An aspartate in a loop of formyltetrahydrofolate deformylase from Gammaproteobacteria, the target, lay against three CDR3 side chains of the starting nanobody. Neighboring strands and a helix completed the site.

Target sequence: MKLKLTPTQNLCVGFLESGYELIQLDEQFFFVKGDRRQKVLPKTLEALVNRGALLHQKDGSYCLTDEFMEHRRRMRSPDSAQAIRH

Starting nanobody: EVQLVESGGGVVQPGRSLRLSCAASGFSLRWSAMHWVRQAPGKGLEWIGNILLAGRTEYNPSLKSLVTISRDDSTNTLYLQMNSLRAEDTAIYYCARAVRVINSSGEVEEEIYWGKGTLVTVSS

The predicted pose of the binder on its target:
């Protein structure tokens, strides 16, 4: 699987990897963690779902797919991941 | 203000098909986790299925061959198509919206909005 994300899509993935949660307020979506808020467009979320990176769940939450997380771990630091493997 | 209004219920003969509608206002169905749930007389709630972002659907395995969930984003309307209706399908049918919100303690939690329901009676 070849996942080439746009800069905006990469930022959204980064928020989720950093423990932000998505909430919905009226027609707007926000990444939240503590007092921090960052708006995200729902079309960006839809694009990530269509690419197989994001899963929209029945309780309204979003998470990265296991397949995407494994792929990104390998591609982010293939040599580094190999070097620190025990 | 979030509102969900179901319609299309009524008395139908066994073996017939019926399509229920859920008119949504105050939010966009396209971006929401939407569900159909039913409650037969004297029974608990039974989940029928959902439609999620990008049109992805999941169904209760026991009902999967009998039901189809769809939506029309241009009219903001959710649908439940039911086929080969049986007496045991007699129930009040609800649509529901599941979202993640911040509660008064500042924590993220699930919030569910329910319609008032529409009664379907399958009878000879």
């Amino acid at each position: 699987m070849k996942l080439k994300l746009t800069p905006t899509q990469n930022l959204c993935v980064g928020f989720l990897e950093s423990g932000y949660e998505l909430i919905q307020l009226d027609e707007q979506f926000f990444f939240v963690k503590g007092d921090r808020r960052q708006k995200v467009l729902p079309k960006t979320l839809e694009a990530l779902v269509n690419r197989g990176a994001l899963l929209h769940q029945k309780d309204g939450s979003y998470c990265l797919t296991d397949e995407f997380m494994e792929h990104r771990r390998r591609m982010r630091s293939p040599d580094s991941a190999q070097a620190i493997r025990h | 203000e979030v509102q969900l209004v179901e319609s299309g219920g009524g008395v139908v003969q066994p073996g017939r098909s019926l399509r229920l509608s859920c008119a949504a206002s105050g939010f966009s169905l396209r971006w929401s986790a939407m569900h159909w749930v039913r409650q037969a007389p004297g029974k608990g709630l039974e989940w029928i299925g959902n439609i999620l972002l990008a049109g992805r659907t999941e169904y209760n395995p026991s009902l999967k061959s009998l039901v189809t969930i769809s939506r029309d984003d241009s009219t903001n309307t959710l649908y439940l198509q039911m086929n080969s209706l049986r007496a045991e399908d007699t129930a009040i049918y609800y649509c529901a919206r599941a979202v993640r919100v911040i509660n008064s303690s500042g924590e993220v939690e699930e919030e569910i909005y329910w319609g008032k329901g529409t009664l379907v009676t399958v009878s000879s």

All structures and outcomes here were computed, and none was measured experimentally. Residues are numbered sequentially along each chain, not by an antibody scheme.

That aspartate, D59, touched binder A98, R100 and E110, while binder R30, W31 and L53 met the target helix around E46. Each candidate was built on and compared with the template, the best design up to that point.

## Candidate 1

In S32N/I102L, the original serine had grazed target Q24 and H56, and the isoleucine had rested on target I23 and V32. Predicted affinity was higher, and this became the template. L102 kept the same partners, while binder N32 and R97 hydrogen-bonded to target Q24 and binder V99 packed against it. Fuller engagement of that glutamine probably helped, although neither change was tested alone.

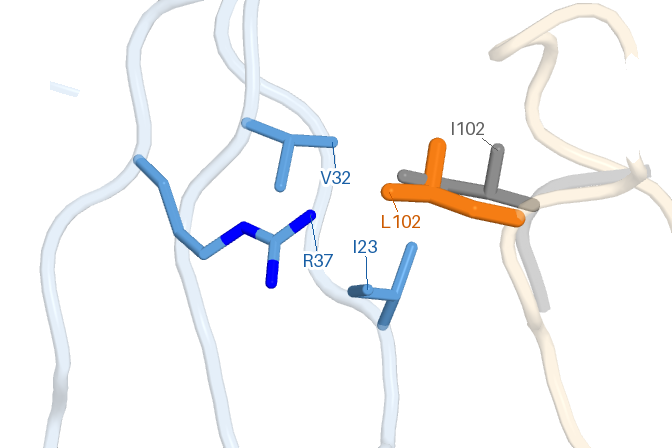
I102L beside target I23, V32 and R37, with the old side chain gray, the new one orange and target residues blue. The close-ups each come from a single predicted structure, whose polar contacts are dashed; the text counts only contacts that most of the models share.

## Candidate 2

G26E/R100I replaced a glycine bordering target E27 and an arginine that formed a salt bridge with target D59, lay on G60 and S61, and paired backbones with Q24. Computed binding went down sharply. No reliable pose emerged, plausibly because isoleucine lacks arginine's charge and reach, though G26E may have contributed.

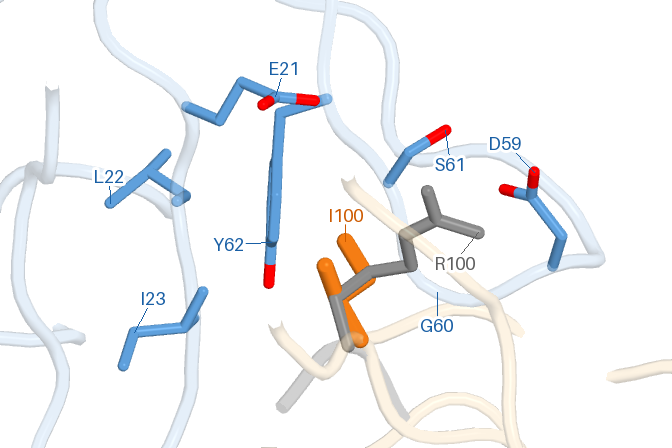
R100I, overlaid on the template's pose, near target E21, D59, G60 and S61.

## Candidate 3

Before R30Q/V101M, binder R30 paired with target E46, and V101 skimmed target I23 and Q24. The changes were computed to be unfavorable. Q30 had no stable partner, M101 remained peripheral, and binder L102 left target V32. The missing salt bridge was the likeliest cause.

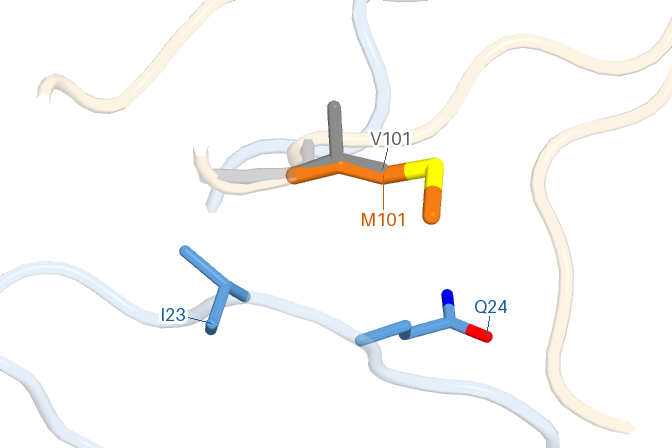
V101M beside target I23 and Q24.

## Candidate 4

E58N/E110L exchanged two binder glutamates, the first just reaching target K58 and the second lying against target D59. Predicted affinity was much lower. N58 made no lasting contact, L110 stayed on D59, and binder R97 lost its bond to target Q24. A nonpolar leucine may have been a poor neighbor for the carboxylate.

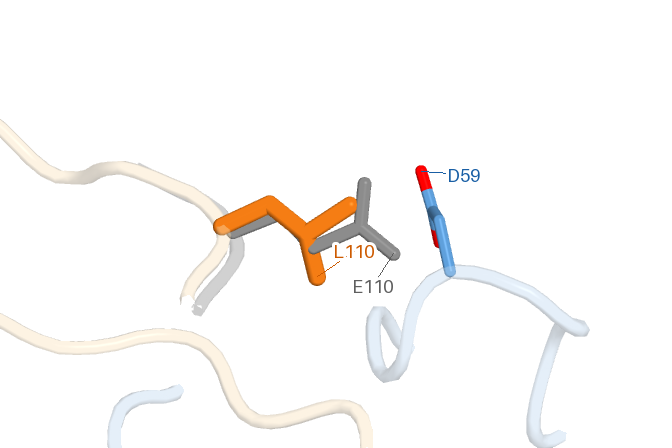
E110L next to target D59.

## Candidate 5

H35S/E110Q altered the same glutamate on target D59, plus a histidine that leaned on target K58 and hydrogen-bonded to its backbone. Computed binding went down. Q110 added a bond to the D59 backbone, but S35 had no steady contact, and binder L52 and L53 lost some packing. Serine was perhaps too short to support this side of the interface.

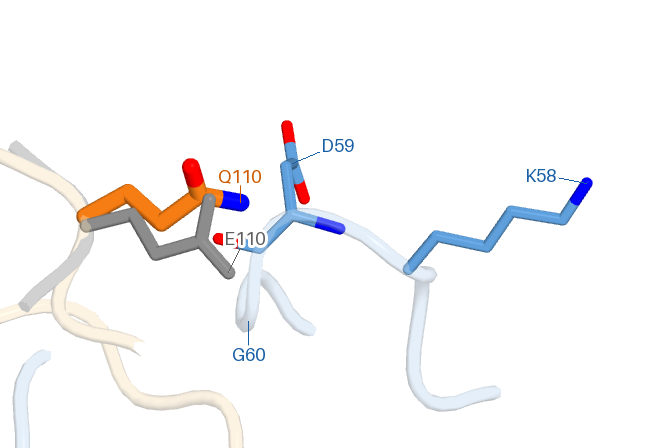
E110Q with target K58, D59 and G60.

## Candidate 6

R100H changed only the arginine engaging target Q24, D59, G60 and S61. It was computed to be strongly unfavorable, and the complex could not be modelled with confidence. Histidine, shorter and mostly neutral, presumably could not both span the loop and pair with its acid.

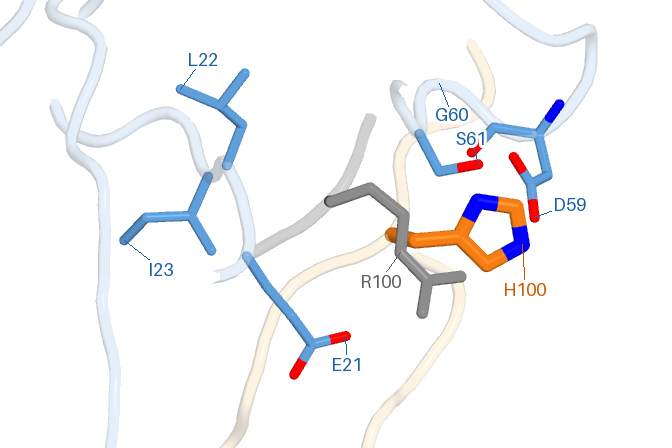
R100H, placed on the template's pose, near target D59, G60 and S61.

## Candidate 7

R56M/V108R replaced an arginine that brushed target L55 and a valine seated on target E21 and I23. Predicted affinity was far lower. Without a dependable pose, contacts could not explain the drop, although a long arginine may have fitted the strand surface poorly.

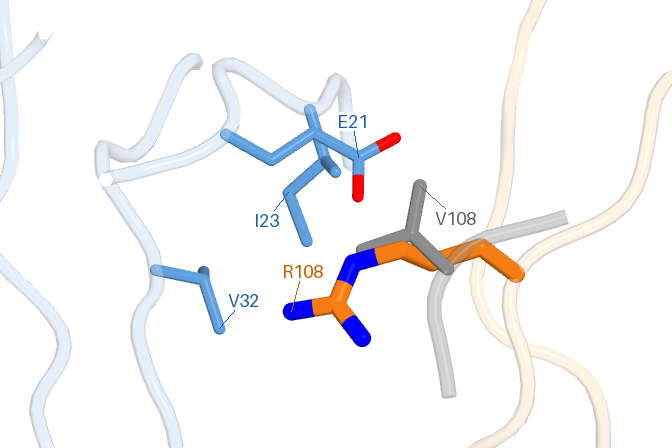
V108R beside target E21, I23 and V32.

## Candidate 8

R30H/H35D changed the binder's partners for target E46 and K58, respectively. Computed binding went down steeply, leaving the pose uncertain. Giving up a salt bridge and a hydrogen bond together could account for this, but their shares were not separable.

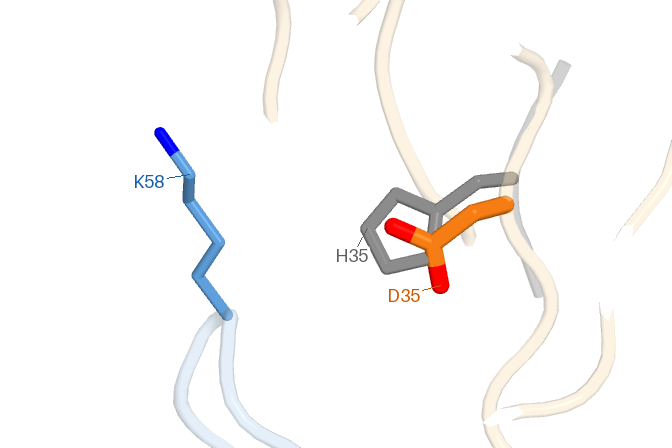
H35D near target K58.

## Candidate 9

In N50Q/V99H, the asparagine had lightly touched target K58 and the valine had covered target Q24. The pair was computed to be highly unfavorable. Q50 only grazed target H56, and H99 hydrogen-bonded to Q24. Binder W31 shifted off target F29 and E46, and binder H35 lost its bond to K58, suggesting that the larger side chains disturbed the fit.

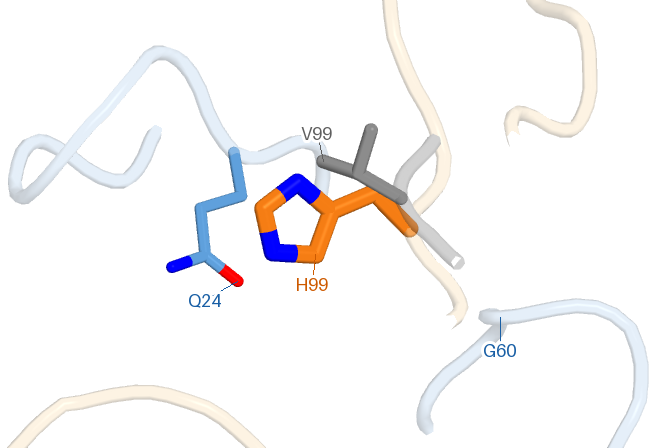
V99H with target Q24 and G60.

## Candidate 10

E107R/E110T replaced one glutamate with no regular partner and another resting on target D59. Computed binding went up, and both changes entered the template. R107 remained free, while T110 packed against D59 and hydrogen-bonded to its backbone. A small polar residue may have suited that spot, and less negative charge near the acid may also have helped.

Other binder contacts moved. H35 traded target K58 for H56, W31 left target F29 for Q24 and E27, and R100 now paired with target E21.

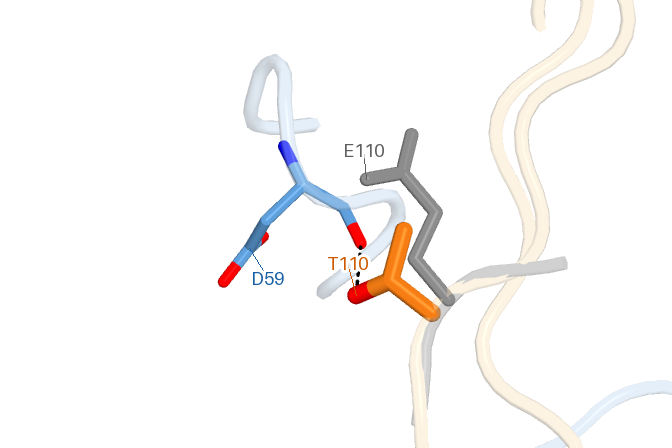
E110T beside target D59.

## Candidate 11

S28D/R100Y altered a serine at the edge of target E27 and the arginine then contacting target E21, I23, Q24, G60 and S61. Predicted affinity was much lower, and no trustworthy pose was found. Tyrosine cannot form a salt bridge, and the new aspartate may also have repelled E27.

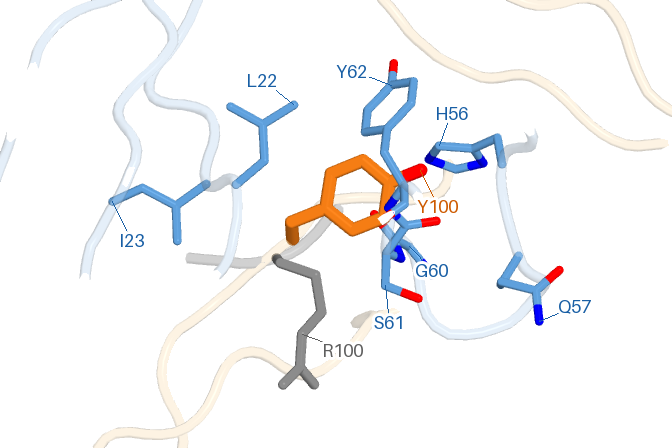
R100Y, superposed on the template's pose, near target I23, G60, S61 and Y62.

## Candidate 12

V108Y enlarged the residue lying on target E21 and I23. Computed binding went down. The tyrosine reached target I23, L25 and V32 and hydrogen-bonded to R37, but binder W47 and N50 lost contacts with target K58 and H56. The ring's local gains apparently came at a cost elsewhere.

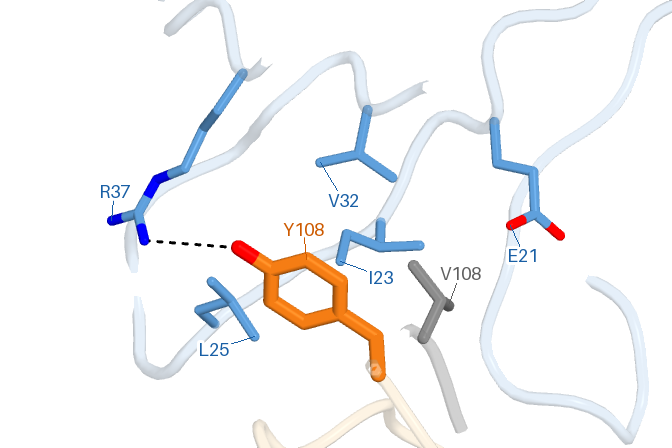
V108Y among target E21, I23, L25, V32 and R37.

## Candidate 13

W31L replaced a tryptophan that touched target E27 and P42 and made a backbone hydrogen bond to Q24. Predicted affinity was essentially unchanged, and the template was retained. Leucine settled on target F29, P42 and E46, so a smaller hydrophobic side chain seemed sufficient.

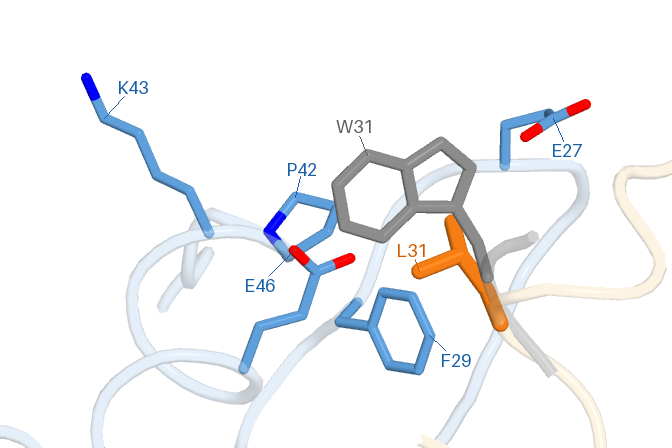
W31L with target E27, F29, P42, K43 and E46.

## Candidate 14

R30S/T110V removed an arginine paired with target E46, though close to the like-charged K43, and a threonine bonded to the target D59 backbone. The combination was computed to be very unfavorable. S30 had no stable contact, and V110 touched D59 without the hydrogen bond, as expected for a similar shape lacking the hydroxyl. Either polar loss could have mattered.

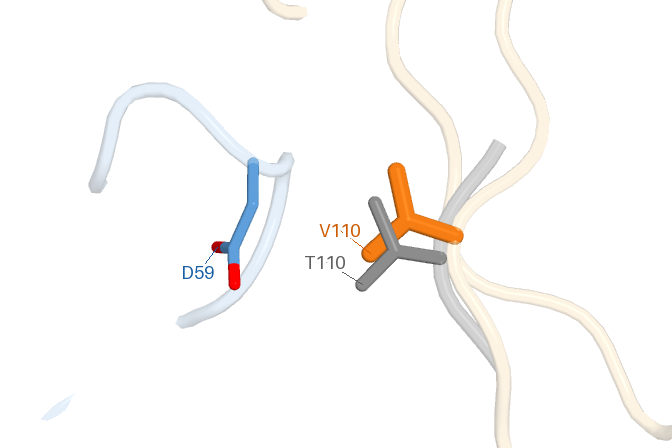
T110V next to target D59.

## Candidate 15

R100N/T110Y changed the arginine paired with target E21 and the threonine on target D59. Computed binding went down markedly. N100 kept the backbone pairing with target Q24 and bonded to the D59 backbone but made no salt bridge, while Y110 merely packed against D59. The lost charge and the added bulk were both plausible causes.

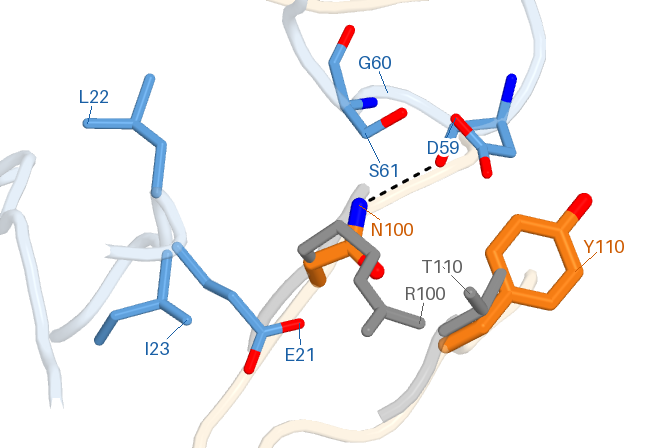
R100N/T110Y near target E21, I23, D59, G60 and S61.

## Candidate 16

Before N50R/R56S, the asparagine hydrogen-bonded to the target H56 backbone and the arginine lay on target V49. Predicted affinity stayed about level, and neither change was kept. R50 just reached target K58, and S56 had no lasting contact. Renewed contacts of binder H35 with K58 may have compensated.

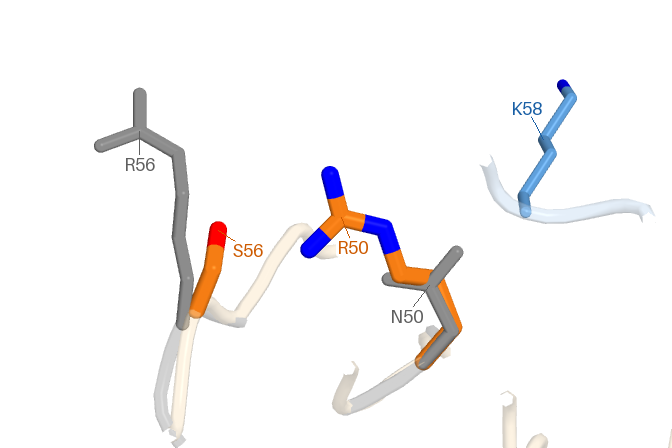
N50R/R56S near target K58, with the earlier binder laid onto the new pose.

## Candidate 17

N32T/V108K replaced the asparagine bonded to target Q24 and the valine on target E21 and I23. Predicted affinity was lower. K108 gained a salt bridge with E21 and a bond to the target V32 backbone, but T32 scarcely met Q24, and binder R100 and L102 left I23. The lost hydrogen bond, crowding by lysine, or both may have outweighed the gains.

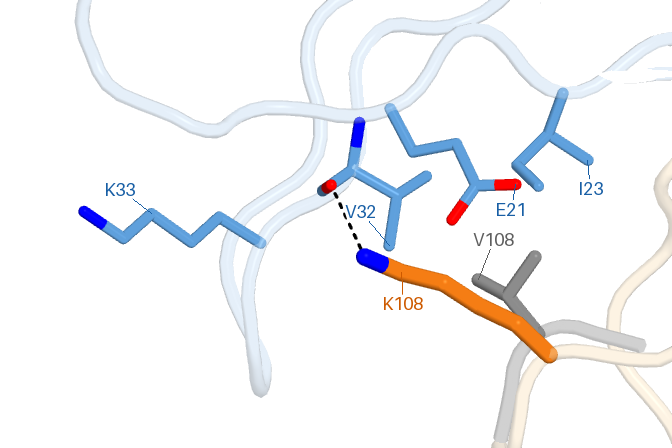
V108K with target E21, I23, V32 and K33.

## Candidate 18

L29V shortened a CDR1 residue with no persistent target contact. It was computed to be favorable and joined the template. V29 also stayed off the target, but binder W31 returned to target F29, binder H35 regained target K58, and binder R30 moved clear of target K43. The effect was presumably indirect, through the shape of CDR1, although similar shifts had accompanied candidates that did not improve.

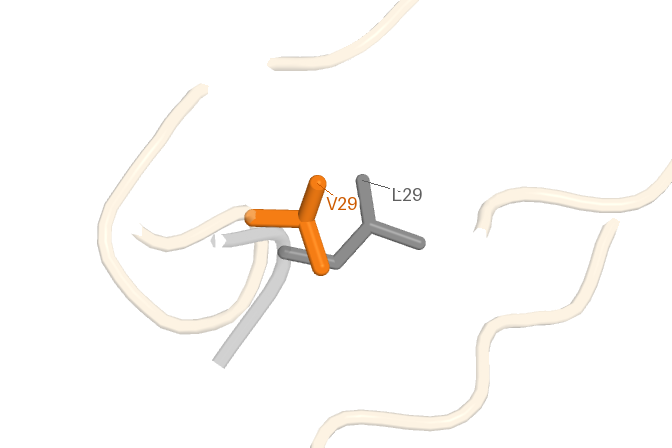
L29V, with no target residue close enough to be drawn.

## Candidate 19

L52E put an acid in place of a leucine lying against target H56 and Q57. Computed binding went down. E52 kept only the H56 contact, and a new salt bridge between binder E58 and target K58 apparently did not offset the lost nonpolar packing.

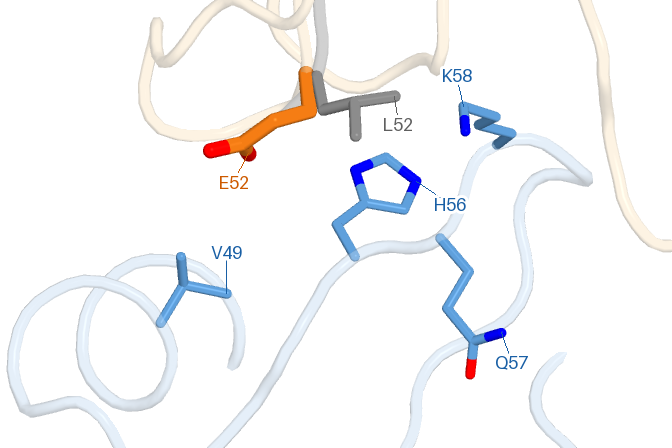
L52E among target V49, H56, Q57 and K58.

## The resulting design

The best design was candidate 18, which carried L29V/S32N/I102L/E107R/E110T. Its predicted affinity was much higher than that of the start, and its interface was modelled with confidence.

Final sequence: EVQLVESGGGVVQPGRSLRLSCAASGFSVRWNAMHWVRQAPGKGLEWIGNILLAGRTEYNPSLKSLVTISRDDSTNTLYLQMNSLRAEDTAIYYCARAVRVLNSSGRVETEIYWGKGTLVTVSS

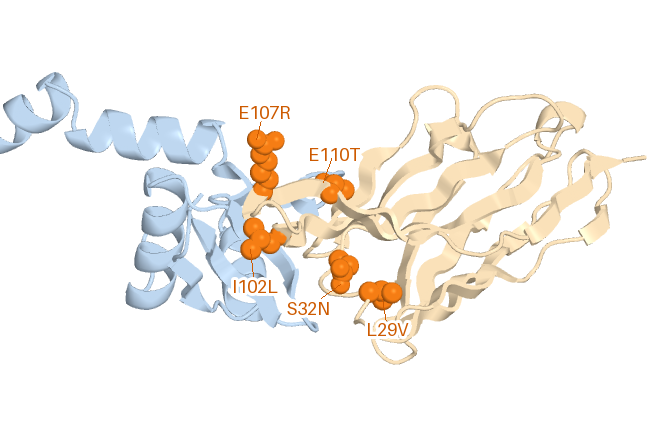
The final complex, with the target pale blue, the binder pale orange and side chains that differ from the start as orange spheres.

In CDR3, the predictions favored arginine at binder position 100, within reach of target D59 or E21. Every candidate that replaced it fared far worse. They also favored a small polar threonine at 110 against the D59 backbone, although this was never tested alone, and a compact valine at 108 on target I23.

In the other binder loops, they favored R30 opposite target E46, N32 bonded to target Q24, H35 at target K58, and valine at position 29, away from the target. Hydrophobic packing came from tryptophan or leucine at 31, from L52 on target H56 and Q57, and from L53, which was never varied.

On these predictions, the things to avoid were an acid at binder position 52, long or bulky residues at 108 and, less certainly, nonpolar or aromatic residues at 110. New local contacts often brought no computed benefit when existing ones were lost elsewhere.